Interviewer: A tryptophan with a glutamate beside it marks this site on the target, a thiaminase-2/PQQC domain-containing protein from Alphaproteobacteria.

The target's sequence is: MQLQLYMWEGTRRIFLDAHRFYVDQLKTWLLAQFHDIEGQTDRFAEEAYERIGSSPGHGDVDMSDAAEWAYDEAASHYLALTELRKQVLLGGLAGMYHQFDKQLREFIEREMLHYVDHEWTDTHVWKPGGDKVLDILGEFGWRVKSLPFYPLLGALQLVVNVYKHGKGRSLNELSDRYARFVASPVKAAGYGEWRTTLDHEWLTVTDDHFDEFADAISDFWSAMPERLYCDVTK

The starting minibinder, with 76 residues, is: GLSSKEIIKIAEEILKEIAKNLEKGNLEEAASDIRKLDKLLDEYRDNKDVDYEKYEKALEEAKARFKEVYMRRRAQ

Structure prediction before any mutation:
Amino acid sequence: MQLQLYMWEGTRRIFLDAHRFYVDQLKTWLLAQFHDIEGQTDRFAEEAYERIGSSPGHGDVDMSDAAEWAYDEAASHYLALTELRKQVLLGGLAGMYHQFDKQLREFIEREMLHYVDHEWTDTHVWKPGGDKVLDILGEFGWRVKSLPFYPLLGALQLVVNVYKHGKGRSLNELSDRYARFVASPVKAAGYGEWRTTLDHEWLTVTDDHFDEFADAISDFWSAMPERLYCDVTK
Amino acid sequence: GLSSKEIIKIAEEILKEIAKNLEKGNLEEAASDIRKLDKLLDEYRDNKDVDYEKYEKALEEAKARFKEVYMRRRAQ
Repeated sequence: MQLQLYMWEGTRRIFLDAHRFYVDQLKTWLLAQFHDIEGQTDRFAEEAYERIGSSPGHGDVDMSDAAEWAYDEAASHYLALTELRKQVLLGGLAGMYHQFDKQLREFIEREMLHYVDHEWTDTHVWKPGGDKVLDILGEFGWRVKSLPFYPLLGALQLVVNVYKHGKGRSLNELSDRYARFVASPVKAAGYGEWRTTLDHEWLTVTDDHFDEFADAISDFWSAMPERLYCDVTK
Repeated sequence: GLSSKEIIKIAEEILKEIAKNLEKGNLEEAASDIRKLDKLLDEYRDNKDVDYEKYEKALEEAKARFKEVYMRRRAQ
């Protein structure tokens, strides 16, 4: 019996359009908010200073002390904004990967339901981790893990796992195979049995890296053959 | 868990990176490194072979230096 996965061009377009839409909207409405953290903190300080000047009883406050307090709050606000920026970036990566992972599993399930039932797809398509789901495509003759964009897909999965779960094998594997996404001091310490709750603070992922990951997902959908086949013994 | 030697090595490397980034005015990178050191010290507070007070003092000095660099940039 020959099994087929049929990537109809309309389905491919839907997946690519959804991916492009997610990336464009995330950048426009979320990531772009952090283009001027210094300006935001300056405005924060000005508002804090003005609130002191307009508060009941403010006549007892030395305005040079109030200015120093507002100034110190702005520096603390800057620290908080840089943390939020990192969280939005990593959360955006997680959402991007989730959409890709879900679309892939839904596609494989839809095509396999011509031959198997939902008990089989629940076990073999939904239960396994994303790396093993990609191995299904290899069984259908598409060696995705040998393609130029796969290292970025592999790294993305690990980055997202570290962001979601923190410590463990994903951080060690990321450091061993994709070290540019992990802070150098953690790497230098030797990761043998990394057992801490140190999590996304050790990731060094930038806006440029986000673009690389987004391009890898586009490359995946664009490169998938229209028809994939697997022969099974009857 | 990390050994005391590993904790000390990581803390010293983070402090070097903080100093380097503050020297260059790389505030976002310095902020990231400060958070890493803060989290490291909090996670391993109970390790009796690490001079916790030394590194807490170094962290507070790094935060003060960060605020100084930020305020100097703002004055421009």

How do they meet?

Designer: Binder helices 1 and 2 touch that tryptophan, target Trp202, while helix 3 lies against the target's Tyr71 to Leu79 stretch. All structures and outcomes here are computed, not measured. Mutations are always in the binder, and each mutant is compared with the reference, the best design so far.

Interviewer: What happens with L27A+A31L+L40F+Y44W?

Designer: On helix 2, Leu27, Leu40 and Tyr44 rest on target Tyr78, Leu198 and Thr196 respectively, while Ala31 grazes target Leu79 and Thr82. The mutant comes out behind in the prediction, with no reliable placement on the target. Lost packing or added bulk could be responsible.

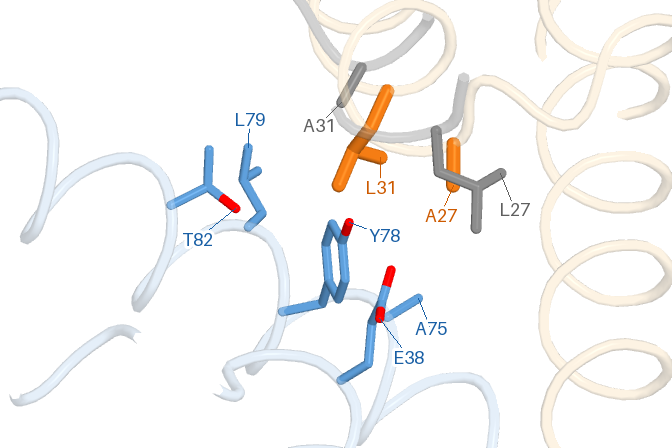
A31L and L27A near target Tyr78, Leu79 and Thr82, with old side chains gray, new ones orange and target residues blue. Each close-up shows one of several predicted models, with close polar atoms joined by dashes; the description keeps to bonds found in a majority of the models.

Interviewer: And K36D alone?

Designer: Lys36, on helix 2, lies against target Glu201 and Trp202. Aspartate is predicted to diminish binding. Its contacts are uncertain, but a negative charge beside Glu201 is plausibly repelled.

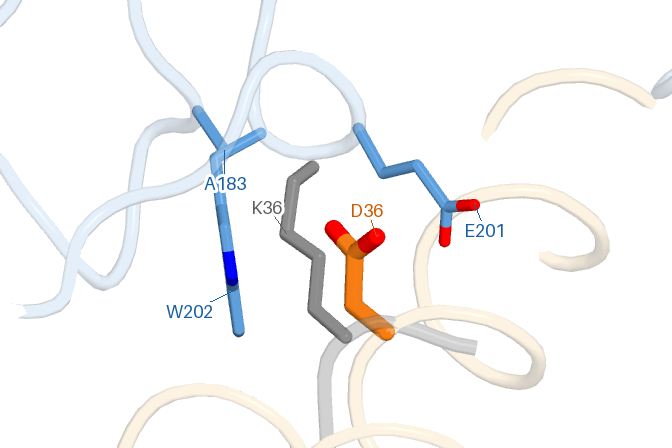
K36D beside target Glu201 and Trp202.

Interviewer: What about L27I+K36Y+Y70W+R74F?

Designer: Leu27 and Lys36 have the contacts just described. On helix 3, Tyr70 hydrogen-bonds to target Thr41 and Asp42, and Arg74 forms a salt bridge with that aspartate. This mutant is inferior by the score and has no dependable pose. Losing the hydroxyl and the positive charge near Asp42 may contribute.

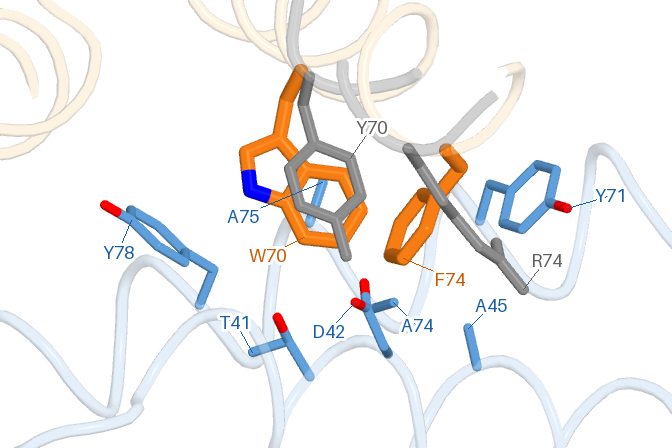
Y70W and R74F near target Thr41, Asp42 and Tyr71.

Interviewer: How does K9Y+K39N fare?

Designer: Lys9, on helix 1, hydrogen-bonds to the backbone of target Ala188. Lys39, on helix 2, meets target Thr197 and Leu198 and pairs with Asp199. The prediction is about level, so the reference stays. Tyr9 only brushes the target, while Asn39 hydrogen-bonds to target Glu201, perhaps offsetting losses that include binder Arg35's bonds to target Leu79 and Thr82.

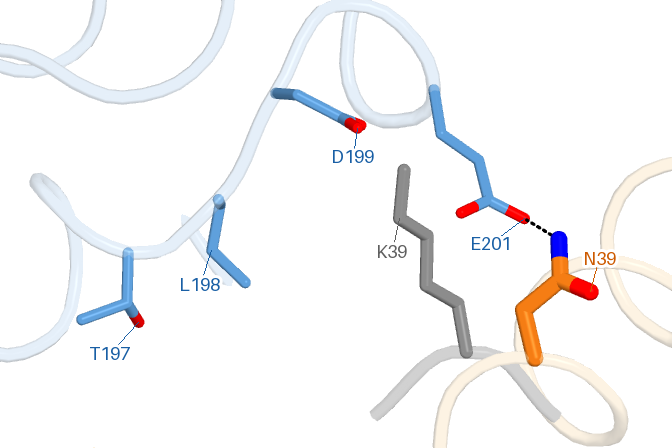
K39N with target Thr197, Asp199 and Glu201.

Interviewer: And K39Y+E43L+Y44I+Y70S?

Designer: Besides Lys39 and Tyr70, this replaces Glu43 and Tyr44, which both lean on target Thr196, with Glu43 also bonding to Thr197. It comes out behind in the prediction. No clear arrangement emerges, possibly because two helices give up polar contacts together.

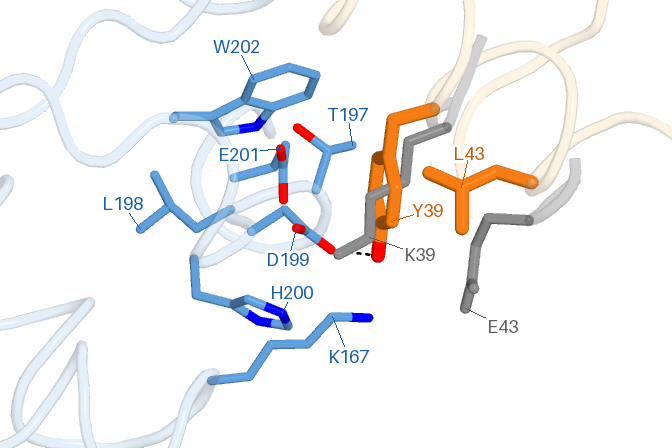
K39Y and E43L near target Thr197, Leu198 and Asp199.

Interviewer: What does R35H+K36R+K39Y+M71G do?

Designer: Arg35, near Lys36 and Lys39 on helix 2, bonds to target Leu79 and Thr82 and pairs with Glu83 and Glu201. Met71, on helix 3, touches target Tyr71. The score is essentially unchanged, and nothing is kept. His35 retains the Leu79 bond, Arg36 bonds to the target backbone at Glu201 and Leu203, and Tyr39 bonds to target Asp199. These may balance the lost salt bridges, Gly71's faint contact and Arg36's closeness to positively charged target Lys86.

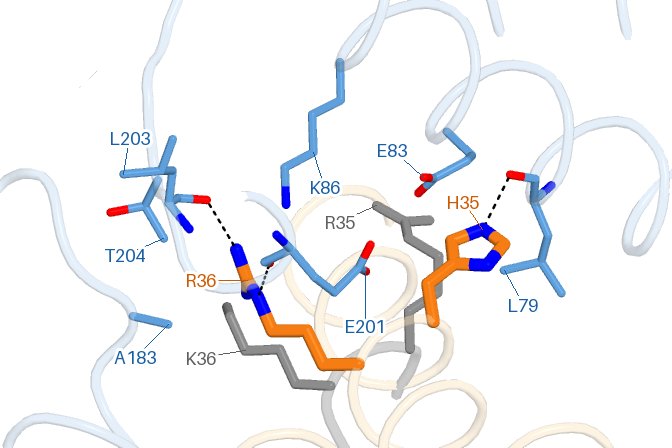
K36R and R35H among target Leu79, Glu83, Lys86 and Glu201.

Interviewer: What of S32Y+K67L+Y70D+R74S?

Designer: Ser32, on helix 2, skims target Lys86 and Glu201. On helix 3, Lys67 pairs with target Asp72, while Tyr70 and Arg74 engage target Asp42. The mutant is far inferior by the score and cannot be placed with confidence. Removing two positive charges and adding a negative one probably suits this acidic surface poorly.

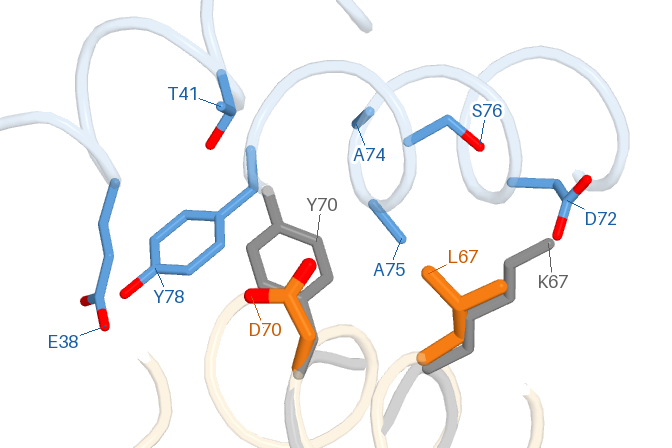
Y70D and K67L, laid onto the earlier design's pose, near target Thr41, Asp72 and Ala75.

Interviewer: And A31T+K36A+Y44R+R74M?

Designer: In that order, the old residues meet target Leu79 (faintly), Trp202, Thr196 and Asp42. The combination is predicted to diminish binding, and its pose is unresolved. Losing Arg74's salt bridge is one possible cause, but no mutation is isolated.

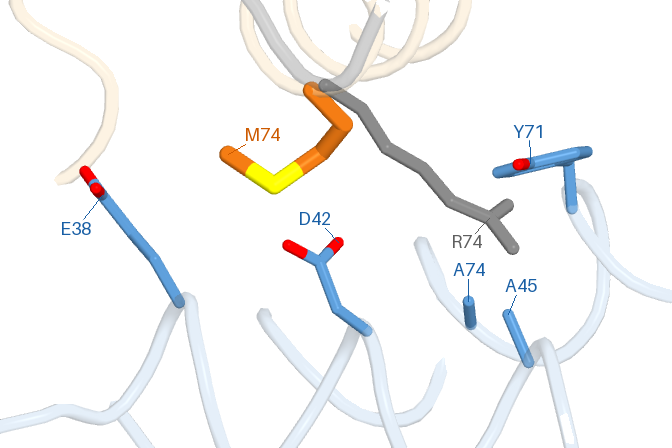
R74M near target Glu38, Asp42 and Tyr71.

Interviewer: What happens with E6Q?

Designer: Glu6, on helix 1, has no lasting contact with the target. The mutant comes out ahead in the prediction and replaces the starting design as the reference. Gln6 merely grazes target Ala189, so the contacts don't explain the gain. Shedding a negative charge may help.

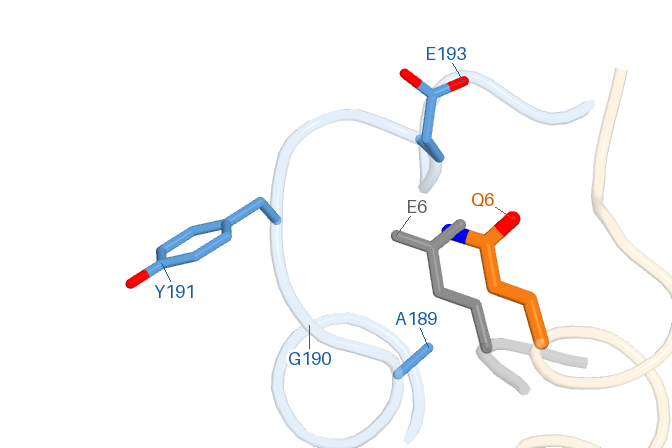
E6Q near target Ala189, Tyr191 and Glu193.

Interviewer: How about K9E+E13I+E28R+R74H?

Designer: On helix 1, Lys9 bonds to target Ala188 and Glu13 rests on target Pro185. Glu28, on helix 2, pairs with target Arg85, and Arg74 with target Glu38 and Asp42. This one is inferior by the score. Glu9 bonds to target Tyr191, Ile13 stays on Pro185, and His74 hydrogen-bonds to Asp42. Arg28 pairs with Glu38 but sits near Arg85. That repulsion and the lost salt bridges may outweigh the new contacts.

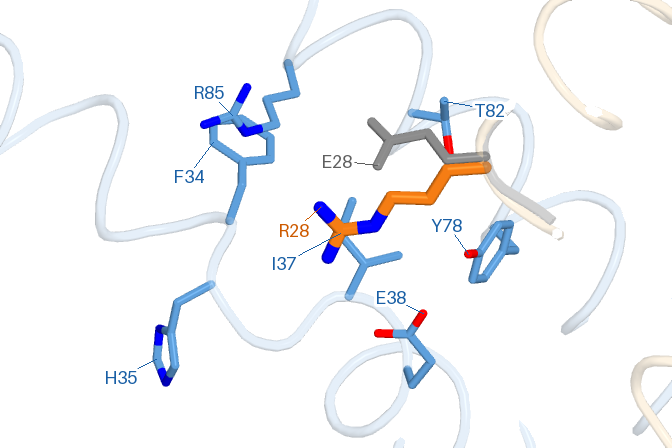
E28R among target Glu38, Tyr78 and Arg85.

Interviewer: And R35N+R73N?

Designer: Arg35 hydrogen-bonds to target Thr82 and the Leu79 backbone, and Arg73, on helix 3, pairs with target Glu38. The mutant is superior by the score, and both mutations carry forward. Asn35 keeps the Leu79 bond, while Asn73 has no steady partner. Binder Ala31 now settles against target Tyr78 and Thr82, and binder Ile34 against Leu79, so closer packing may compensate for the lost polar contacts.

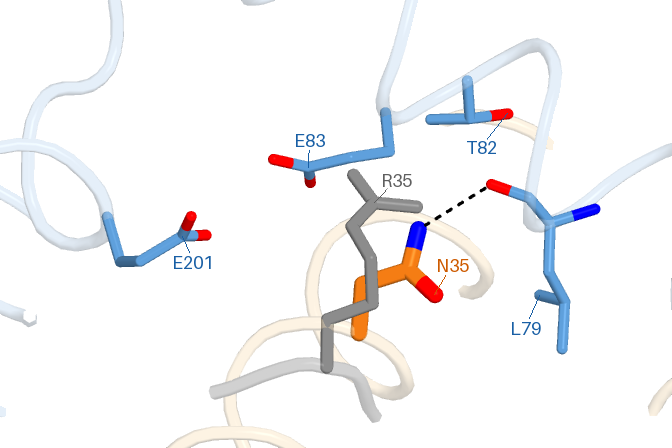
R35N with target Leu79, Thr82 and Glu83.

Interviewer: What does E13V+N35R+K63L+M71K do?

Designer: Glu13 touches target Pro185 and Ala188, Asn35 bonds to target Leu79, Lys63 on helix 3 brushes that leucine, and Met71 lies on target Tyr71. The set is predicted to boost binding and becomes the reference. Val13 keeps the Pro185 contact, and Leu63 remains peripheral. The restored Arg35 pairs with target Glu83 and Glu201, and Lys71 with target Glu68 and Asp72. Charge pairing is a likely contributor, though the credit can't be divided.

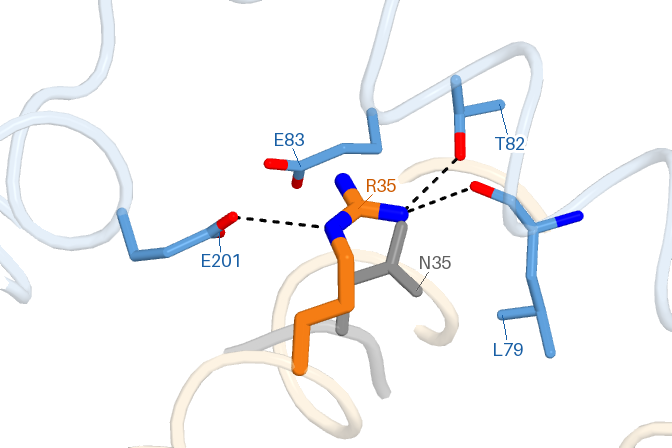
N35R with target Thr82, Glu83 and Glu201.

Interviewer: What about K9E+R74K?

Designer: Lys9 still bonds to the backbone of target Ala188. Arg74 lies against target Glu38 and Tyr71 and pairs with Asp42. The mutant comes out far behind in the prediction. Lys74 keeps the salt bridge but not the wider packing, and Glu9, unable to donate a hydrogen bond to a backbone carbonyl, only skims target Tyr191. Either loss could matter.

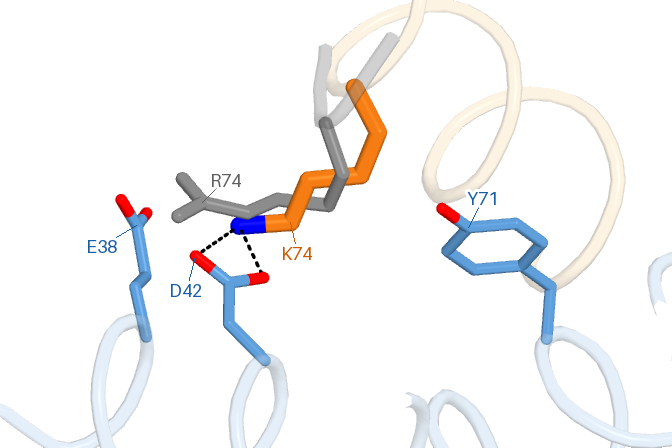
R74K beside target Glu38, Asp42 and Tyr71.

Interviewer: And K20E+K36A?

Designer: Lys20, on helix 1, has no regular partner. Lys36 touches target Glu201 and Trp202 and bonds to the Glu201 backbone, but lies close to target Lys86. The pair is superior by the score and is kept. Glu20 also lacks a partner, while Ala36 preserves the packing. Binder Ser32 gains a bond to Glu201, and binder Glu43 and Tyr44 gain contacts with target Arg195. Relief of repulsion from Lys86 is plausible, although K20E may contribute.

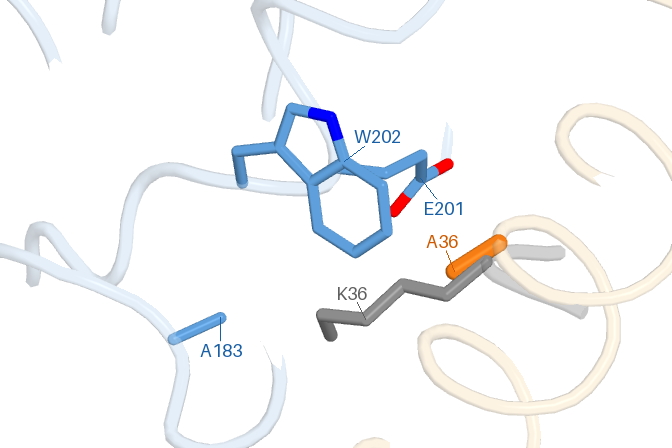
K36A beside target Ala183, Glu201 and Trp202.

Interviewer: How does Y44I+F66L+Y70F+R74L fare?

Designer: Tyr44 bonds to the backbone of target Arg195, and Phe66, on helix 3, covers target Ala75, Tyr78 and Leu79. Tyr70 bonds to target Thr41, and Arg74 pairs with target Asp42. These mutations are predicted to diminish binding greatly. Ile44 loses steady contact, Leu66 and Phe70 retain their packing, and Leu74 rests on target Ala45, Glu46 and Tyr71. Nonpolar contact apparently can't replace the missing hydrogen bonds and salt bridge.

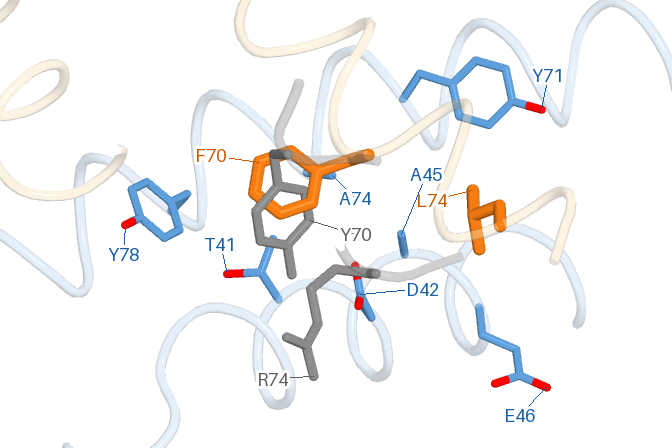
Y70F and R74L, with the old binder laid onto the new pose, near target Thr41, Asp42 and Tyr71.

Interviewer: What of R35E+K39L?

Designer: Arg35 bonds to target Leu79 and Thr82 and pairs with Glu201. Lys39 now pairs with target Glu83 and bonds to His200. By the score, the mutant is far inferior. It has no trustworthy pose, probably because two positive side chains vanish and a negative one faces the target's glutamates.

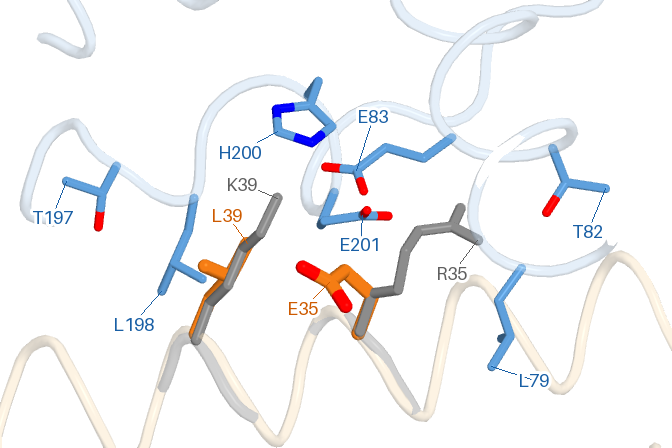
R35E and K39L, laid onto the earlier design's pose, near target Glu83, His200 and Glu201.

Interviewer: And S32K?

Designer: Ser32 hydrogen-bonds to target Lys86 and Glu201. Lysine comes out far behind in the prediction. It bonds instead to target Thr204 and the Ala183 backbone, and the binder shifts, rearranging helix 1's contacts. A long, positive side chain seems a poor fit beside Lys86.

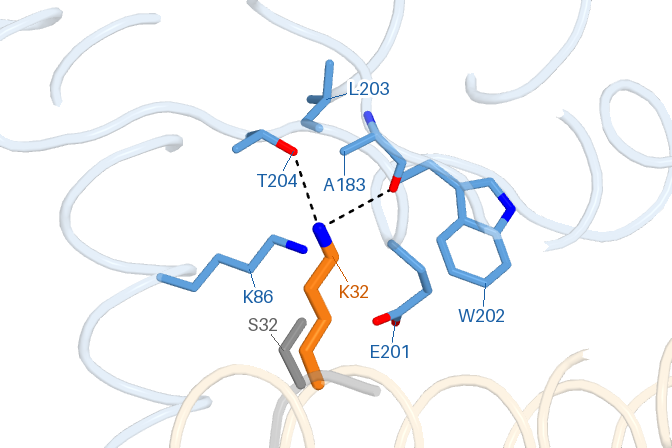
S32K among target Lys86, Ala183, Glu201 and Thr204.

Interviewer: Which design is best overall?

Designer: The one carrying E6Q+E13V+K20E+K36A+K63L+M71K+R73N, with position 35 back to arginine. It is far superior to the start by the score, and its interface is predicted with confidence.

Its sequence is: GLSSKQIIKIAEVILKEIAENLEKGNLEEAASDIRALDKLLDEYRDNKDVDYEKYEKALEEALARFKEVYKRNRAQ

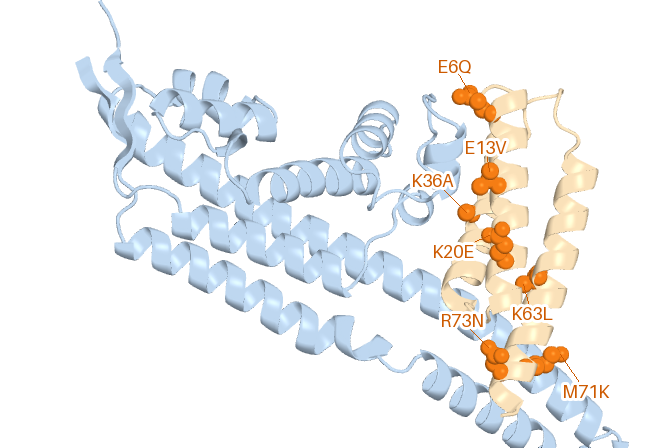
The whole final complex, with the target pale blue, the binder pale orange and side chains that differ from the start as orange spheres.

Interviewer: So what does this target want from a binder?

Designer: The predictions favor positive side chains facing its acidic patches: binder Arg35 and Lys39 at target Glu201 and Glu83, binder Lys71 at target Glu68 and Asp72, and binder Arg74 at target Asp42. Position 35 also accepts asparagine or histidine, which keep the bond to target Leu79. Every mutant replacing Arg74 falls behind, though always with other mutations present.

They also favor small residues at binder positions 32 and 36, serine and alanine, near target Lys86, Glu201 and Trp202. Binder Leu27 and Phe66 supply nonpolar packing on target Tyr78, as binder Val13 and Ile14 do on target Pro185. The binder's Gln6, Lys9, Tyr44 and Tyr70 provide hydrogen bonds, and its Glu28 pairs with target Arg85.

On the evidence of single mutations, the predictions argue against lysine at binder position 32 and aspartate at 36. Combined mutations suggest, less firmly, avoiding acids at 9, 35 and 70, and avoiding purely nonpolar replacements for the binder's Tyr44, Tyr70 and Arg74.